Fitting a helical minibinder to a transporter-associated domain

A surface that mixes hydrocarbon, charge and exposed backbone poses a chemical problem: a binder must cover the oily groups while compensating the polar ones for the water they lose. The target here, a transporter-associated domain-containing protein from an unclassified Aureimonas, presented such a surface across helices, strands and loops.

The target sequence, possibly one domain of the protein, was: MRPAEAVSSAKRGIAELFVGESIQNLGLEEIEYSDDERVWHITLGFSRPWDDRRGLSNLLGADALANRHYRVVKVRDEDGAIISVKLRELN

The starting design, an 89-residue minibinder, was: DLEYLIEKLEDGFLNTLVKALNLLRAIAASDKKEIKKTKKKFEKLFDEGVSEFYKLFDENGVSDEDAEEFIEYFRDQFNALYDYVIKNQ

This is the structural model for those sequences.
Amino acid sequence: MRPAEAVSSAKRGIAELFVGESIQNLGLEEIEYSDDERVWHITLGFSRPWDDRRGLSNLLGADALANRHYRVVKVRDEDGAIISVKLRELN
Amino acid sequence: DLEYLIEKLEDGFLNTLVKALNLLRAIAASDKKEIKKTKKKFEKLFDEGVSEFYKLFDENGVSDEDAEEFIEYFRDQFNALYDYVIKNQ
């Protein structure tokens, strides 16, 4: 599939996974294709509203008070399926 | 310690939601008559996720109050996904 199609699939997937929250400013941060896996690694950033979260759920996303959260979405090249969504590893 | 718990909870949360999303998309693409069967599979995914979360809570000494709060949040997001996908089919 084309890179733009992979990004669209990843954006739709994130929007749907977080449909219970009003995520904002969903944008592409990084894109990489893994030839060995035949999978796109697509890093998306977005903002989450603060006022609806408490307790352990308030700590999801690594930076509970941060304005942006980053997730790496793995998209299968063959059919655009979402394989996984993980926190972005730093360093 | 706390960071490890949060990481594992988020991994479980997202993995379960991804499985649920893929299940719902596959059925929406094939046959609307399968919606009843999909609901049971969807509920099974939720129950499996909850079971894994309680293992983490027990292993990490999470209070009942914190555990119930997280499970309620998980249930709300899981059900929102189901409602969204079903309504947009």

All structures and changes in binding described here were predicted by computation, and none was observed in an experiment. Each mutant was made from the best design so far, called the template, and compared with it.

In the starting model, helix 1 of the binder laid Leu14, Val18 and Leu21 across a patch formed by target Leu17, Phe18, Ile82 and Val85. On either side, binder Glu10 and Arg25 made salt bridges with target Arg71 and Glu16, respectively. Helix 3 reached from target Leu56 to target Val19.

The first mutant carried phenylalanine in place of Leu21 and lysine in place of Glu69, and it ranked worse. Binder Leu21 had rested against target Leu17, while binder Glu69, in helix 3, had touched target Gly55 and made hydrogen bonds to Ser57 and the backbone of Leu56. The mutant could not be placed on the target with confidence, so its contacts offered no explanation, and neither mutation could be blamed alone. The starting design remained the template.

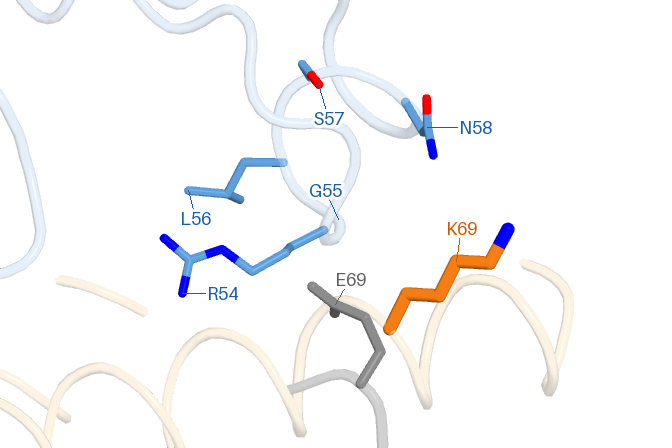
Lysine (orange) in place of binder Glu69 (gray) is shown with target residues Arg54 through Asn58 (blue). In every panel, a dashed line is a polar contact in that particular model; some don't hold up in repeat predictions, and the text doesn't count them.

With glutamine in place of Asp11, in helix 1, predicted affinity was far higher. The aspartate had only grazed target Lys86. The glutamine lay against target Lys86 and Leu87 and formed hydrogen bonds to the backbone of Val85 and Leu87, although binder Val18 lost its contact with target Ile82. Glutamine is longer than aspartate by one methylene group, and its amide can both donate and accept hydrogen bonds, which probably suited it to the exposed backbone of this strand. This mutant became the template.

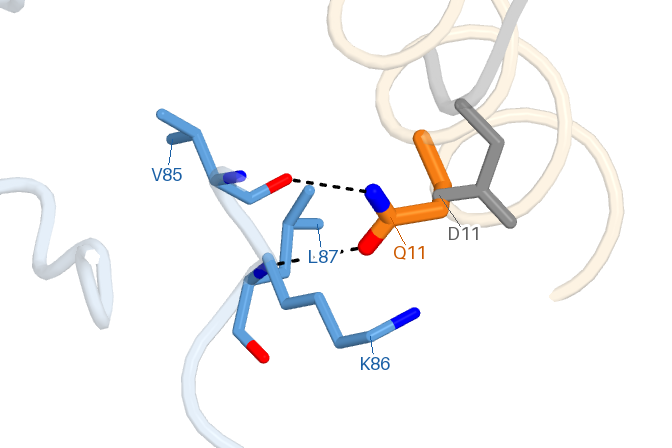
Glutamine in place of binder Asp11 is shown with target Val85, Lys86 and Leu87.

Glycine in place of Ile6, together with aspartate in place of Asn15, was favored by the calculation. Both positions lay in helix 1. The isoleucine had packed against target Leu59 and Leu60, which the glycine scarcely reached. The asparagine had merely brushed target Val85, whereas the aspartate formed a salt bridge with target Lys86. Binder Asp66 also gained a contact with target Asn58. The new charge pair may have outweighed the lost packing, but the mutations were never tested separately. Both were carried forward.

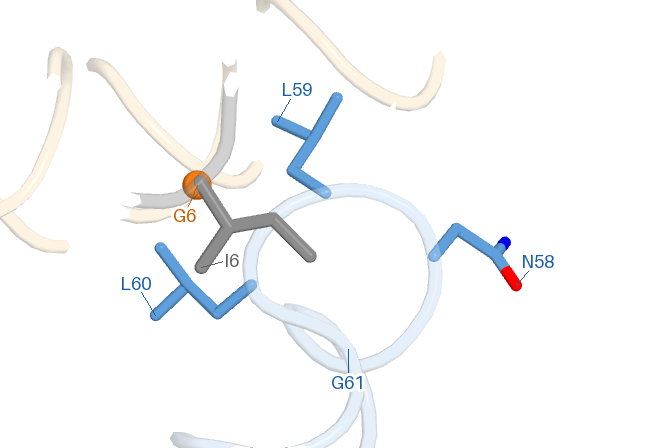
Glycine in place of binder Ile6 is shown with target Asn58, Leu59, Leu60 and Gly61.

The next mutant combined arginine in place of Leu21 with tyrosine in place of Phe70, and it ranked better. In helix 1, the arginine kept the leucine's contacts with target Glu16 and Leu17, reached Gly13 and formed a salt bridge with Glu16, despite approaching the like charge of target Arg12. In helix 3, the tyrosine retained the ring's packing against target Leu56 and Leu59 and added Leu60. Elsewhere, binder Glu10 was no longer close to the like charge of target Asp63, and binder Asp66 lost its hydrogen bond and packing with target Asn58. Arginine's hydrocarbon stem and charged tip plausibly suited a leucine lying beside a glutamate, though either mutation could have supplied the gain. Both entered the template.

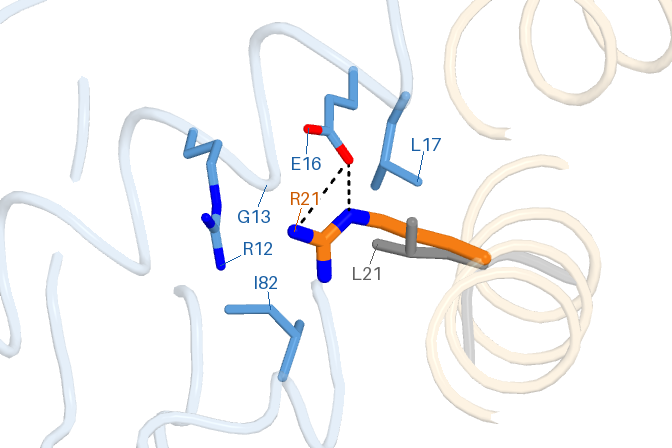
Arginine in place of binder Leu21 is shown with target Arg12, Gly13, Glu16, Leu17 and Ile82.

Asparagine in place of Tyr54 left predicted affinity about the same. Neither side chain made a lasting contact with the target from this position in helix 2, which probably explained why exchanging a large ring for a small amide mattered so little. The template kept its tyrosine.

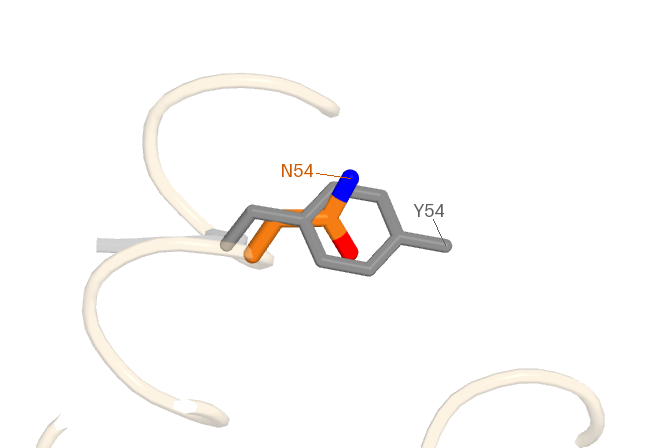
Asparagine in place of binder Tyr54 is shown, with no target residue near enough to draw.

A mutant with arginine in place of Glu3 ranked about level with the template. The mutation reversed a charge near the beginning of helix 1, but neither residue engaged the target steadily, so there was apparently no pairing to gain or lose. It was not retained.

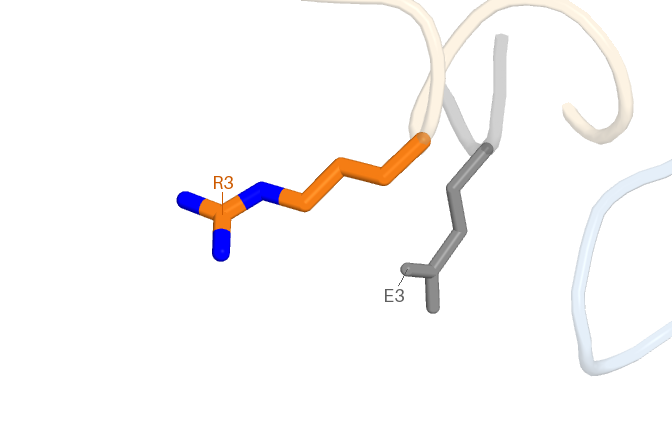
Arginine in place of binder Glu3 is shown, with no target residue within drawing distance.

Arginine in place of Leu2 was neither favored nor disfavored. At this end of helix 1, the leucine had made only glancing contact with target Asn58 and Leu59, and the arginine formed a hydrogen bond to the backbone of Asn58. Such a bond from a flexible side chain at the rim may have been worth little more than the bond to water it replaced. The template stayed as it was.

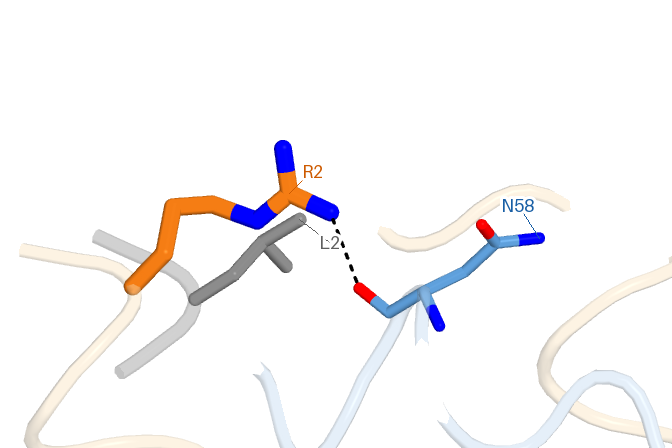
Arginine in place of binder Leu2 is shown with target Asn58.

When arginine in place of Glu3 was paired with alanine in place of Lys37, the ranking hardly moved. These positions, in helices 1 and 2, lacked stable target contacts both before and after mutation, consistent with their lying outside the interface. Neither mutation was kept.

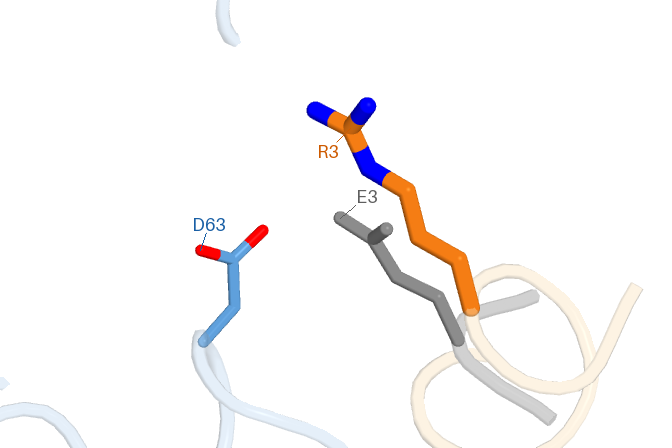
Arginine in place of binder Glu3 is shown with target Asp63.

With alanine in place of Leu81, in helix 3, predicted affinity was lower. The leucine had packed against target Glu16, but alanine's methyl group only skimmed Glu16, Leu17 and Val19. Binder Arg21 also lost its packing against target Glu16. The leucine therefore seemed both to cover the glutamate and to help hold it against the arginine, and it stayed in the template.

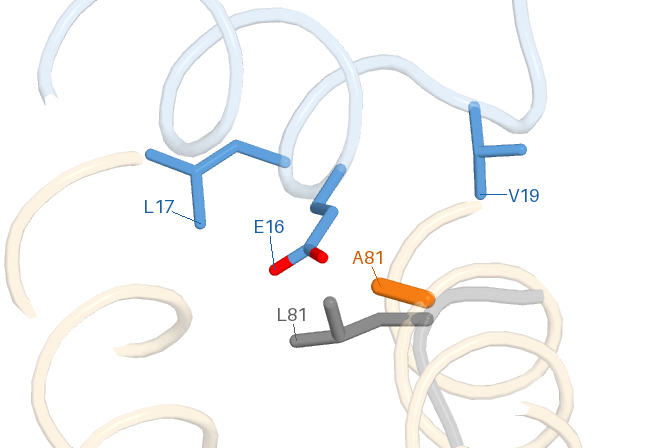
Alanine in place of binder Leu81 is shown with target Glu16, Leu17 and Val19.

Arginine in place of Glu7, in helix 1, gave a mutant that ranked about the same. The glutamate had leaned on target Leu87. The arginine preserved that contact, reached target Leu90 and made a hydrogen bond to the backbone of target Arg88. The added contacts brought no clear predicted benefit, perhaps because ordering a long side chain has a cost, and the mutation was set aside.

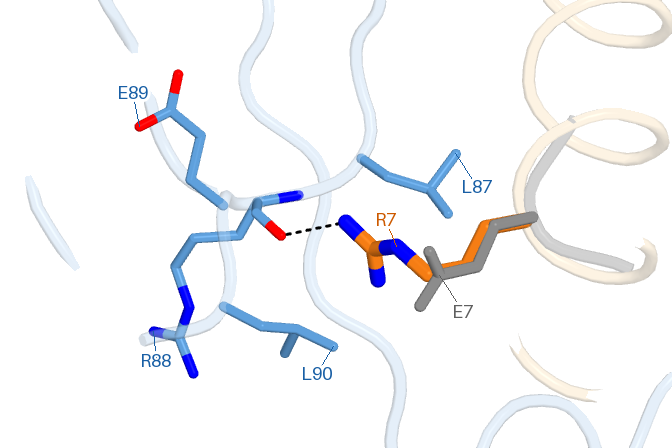
Arginine in place of binder Glu7 is shown with target Leu87, Arg88, Glu89 and Leu90.

The calculation was largely indifferent to phenylalanine in place of Tyr84. Both rings lay against target Glu16 and Val19 from helix 3, suggesting that the hydroxyl group contributed little. Binder Asp66 regained a hydrogen bond to target Asn58 without evident advantage. The template was unchanged.

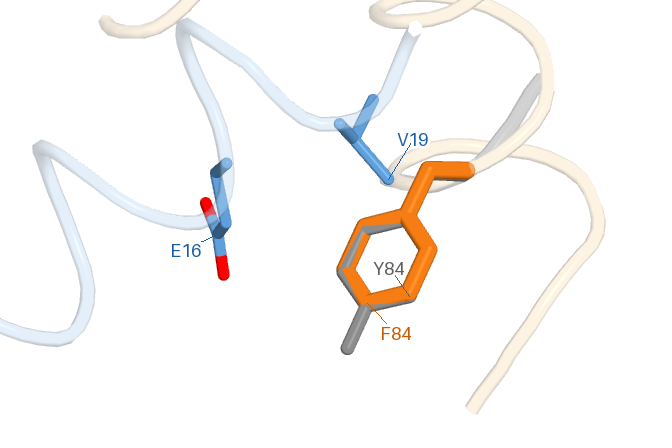
Phenylalanine in place of binder Tyr84 is shown with target Glu16 and Val19.

Tryptophan in place of Phe13, in helix 1, produced no appreciable change in predicted affinity. The larger ring settled against target Phe18, which the phenylalanine had hardly met, while binder Glu7 came near the like charge of target Asp63. These effects may have offset each other, or both may have been small. The phenylalanine was kept.

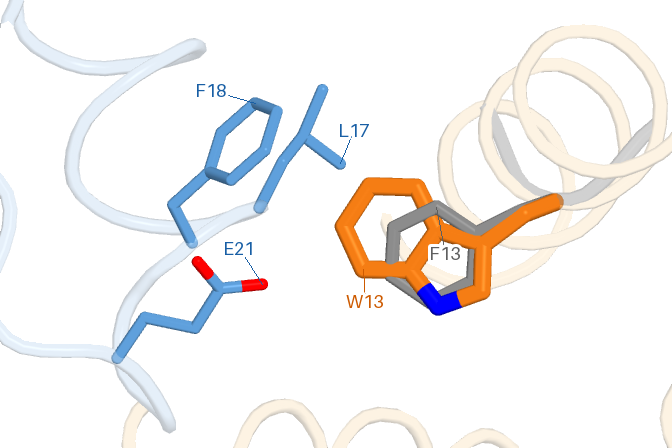
Tryptophan in place of binder Phe13 is shown with target Leu17, Phe18 and Glu21.

A mutant bearing aspartate in place of Glu69 and phenylalanine in place of Tyr84, both in helix 3, ranked on a par with the template. The shorter acid largely withdrew from target Gly55 and Leu56, while the ring still covered target Glu16 and Val19. Since the phenylalanine alone had been neutral, the glutamate's packing appeared dispensable. Neither mutation was adopted.

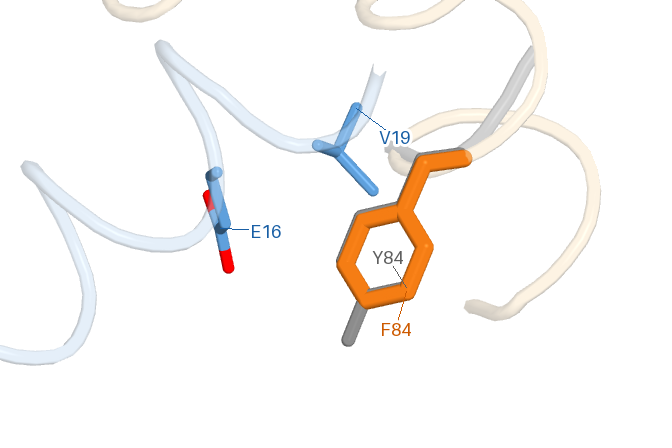
Phenylalanine in place of binder Tyr84 is shown in the double mutant with target Glu16 and Val19.

Combining arginine in place of Glu7 with aspartate in place of Glu69 left the ranking essentially unchanged. The arginine again touched target Leu87 and bonded to the backbone of Arg88, and the aspartate again fell mostly short of target Gly55 and Leu56. This agreed with the earlier mutants, in which neither change had seemed to matter much. The template stood.

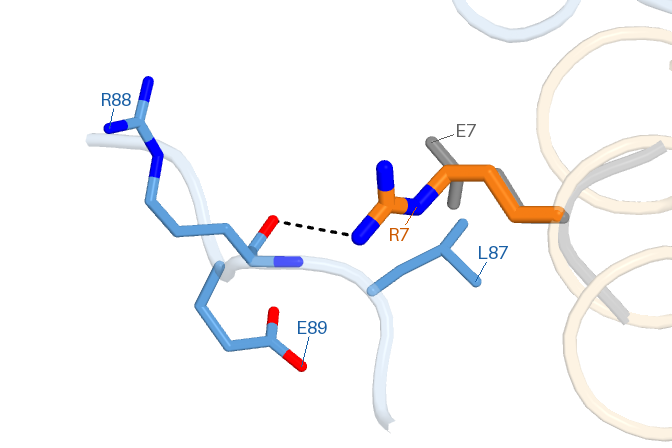
Arginine in place of binder Glu7 is shown with target Leu87, Arg88 and Glu89.

With phenylalanine in place of Glu7, predicted affinity was much as before. The ring took over the contact with target Leu87, while binder Glu10 lost its packing against target Arg71 and approached the like charge of target Asp63. Acidic, basic and aromatic side chains had now served about equally at binder position 7, suggesting little chemical preference there. The glutamate remained.

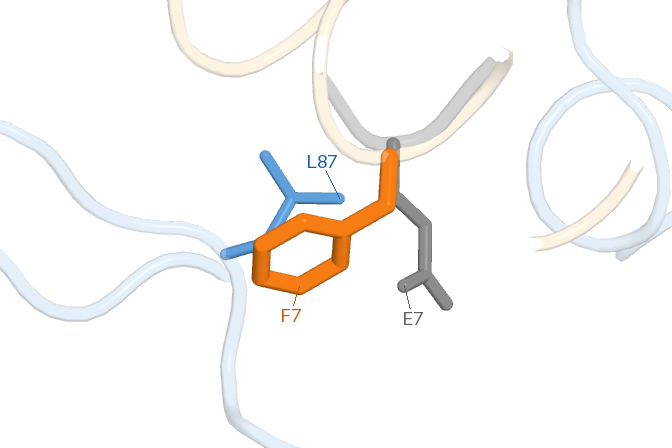
Phenylalanine in place of binder Glu7 is shown with target Leu87.

Arginine in place of Leu2, accompanied by aspartate in place of Glu69, was neutral in the calculation. This time the arginine, like the leucine, only brushed target Asn58 and Leu59, so its earlier hydrogen bond was probably marginal. The aspartate gave up packing against target Gly55 and Leu56 for faint contact with Arg54 and Leu56, and binder Tyr73 gained a contact with target Trp50. The pair was not carried forward.

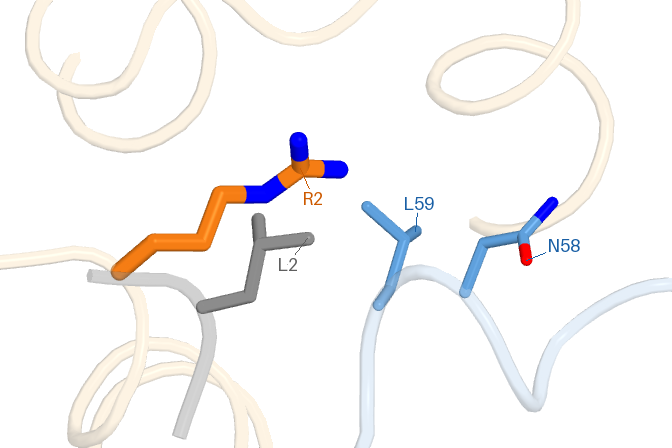
Arginine in place of binder Leu2 is shown with target Asn58 and Leu59.

The best design overall was thus the template containing Gly6, Gln11, Asp15, Arg21 and Tyr70. It ranked far better than the starting design, and its interface was predicted with confidence. In that model, binder Gly6 shared a backbone-to-backbone hydrogen bond with target Leu59, and binder Val18 again touched target Ile82.

Its sequence was: DLEYLGEKLEQGFLDTLVKARNLLRAIAASDKKEIKKTKKKFEKLFDEGVSEFYKLFDENGVSDEDAEEYIEYFRDQFNALYDYVIKNQ

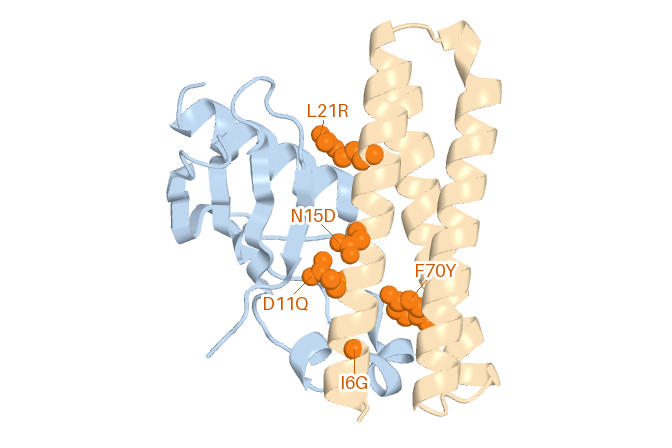
The final complex is shown with the target in pale blue, the binder in pale orange and the side chains that differ from the start as orange spheres.

Taken together, the predictions favored a nonpolar center bordered by well-matched polar groups. Binder Leu14, Leu17 and Val18, which were never varied, covered the patch around target Leu17, Phe18 and Val85. The clearest single preference was for glutamine at binder position 11, where an amide could reach the backbone of the target strand. Also favored, though each only alongside another mutation, were an acid at position 15 facing target Lys86, glycine at 6 beside target Leu59, arginine at 21 spanning target Glu16 and Leu17, and tyrosine at 70 against target Leu56, Leu59 and Leu60.

The predictions argued against trimming binder Leu81, whose nonpolar bulk covered target Glu16, and against combining phenylalanine at 21 with lysine at 69. Either aromatic ring tried at position 84 sufficed, and the mutations at 2, 3, 7, 13, 37 and 54 offered no clear predicted gain, even when they added contacts.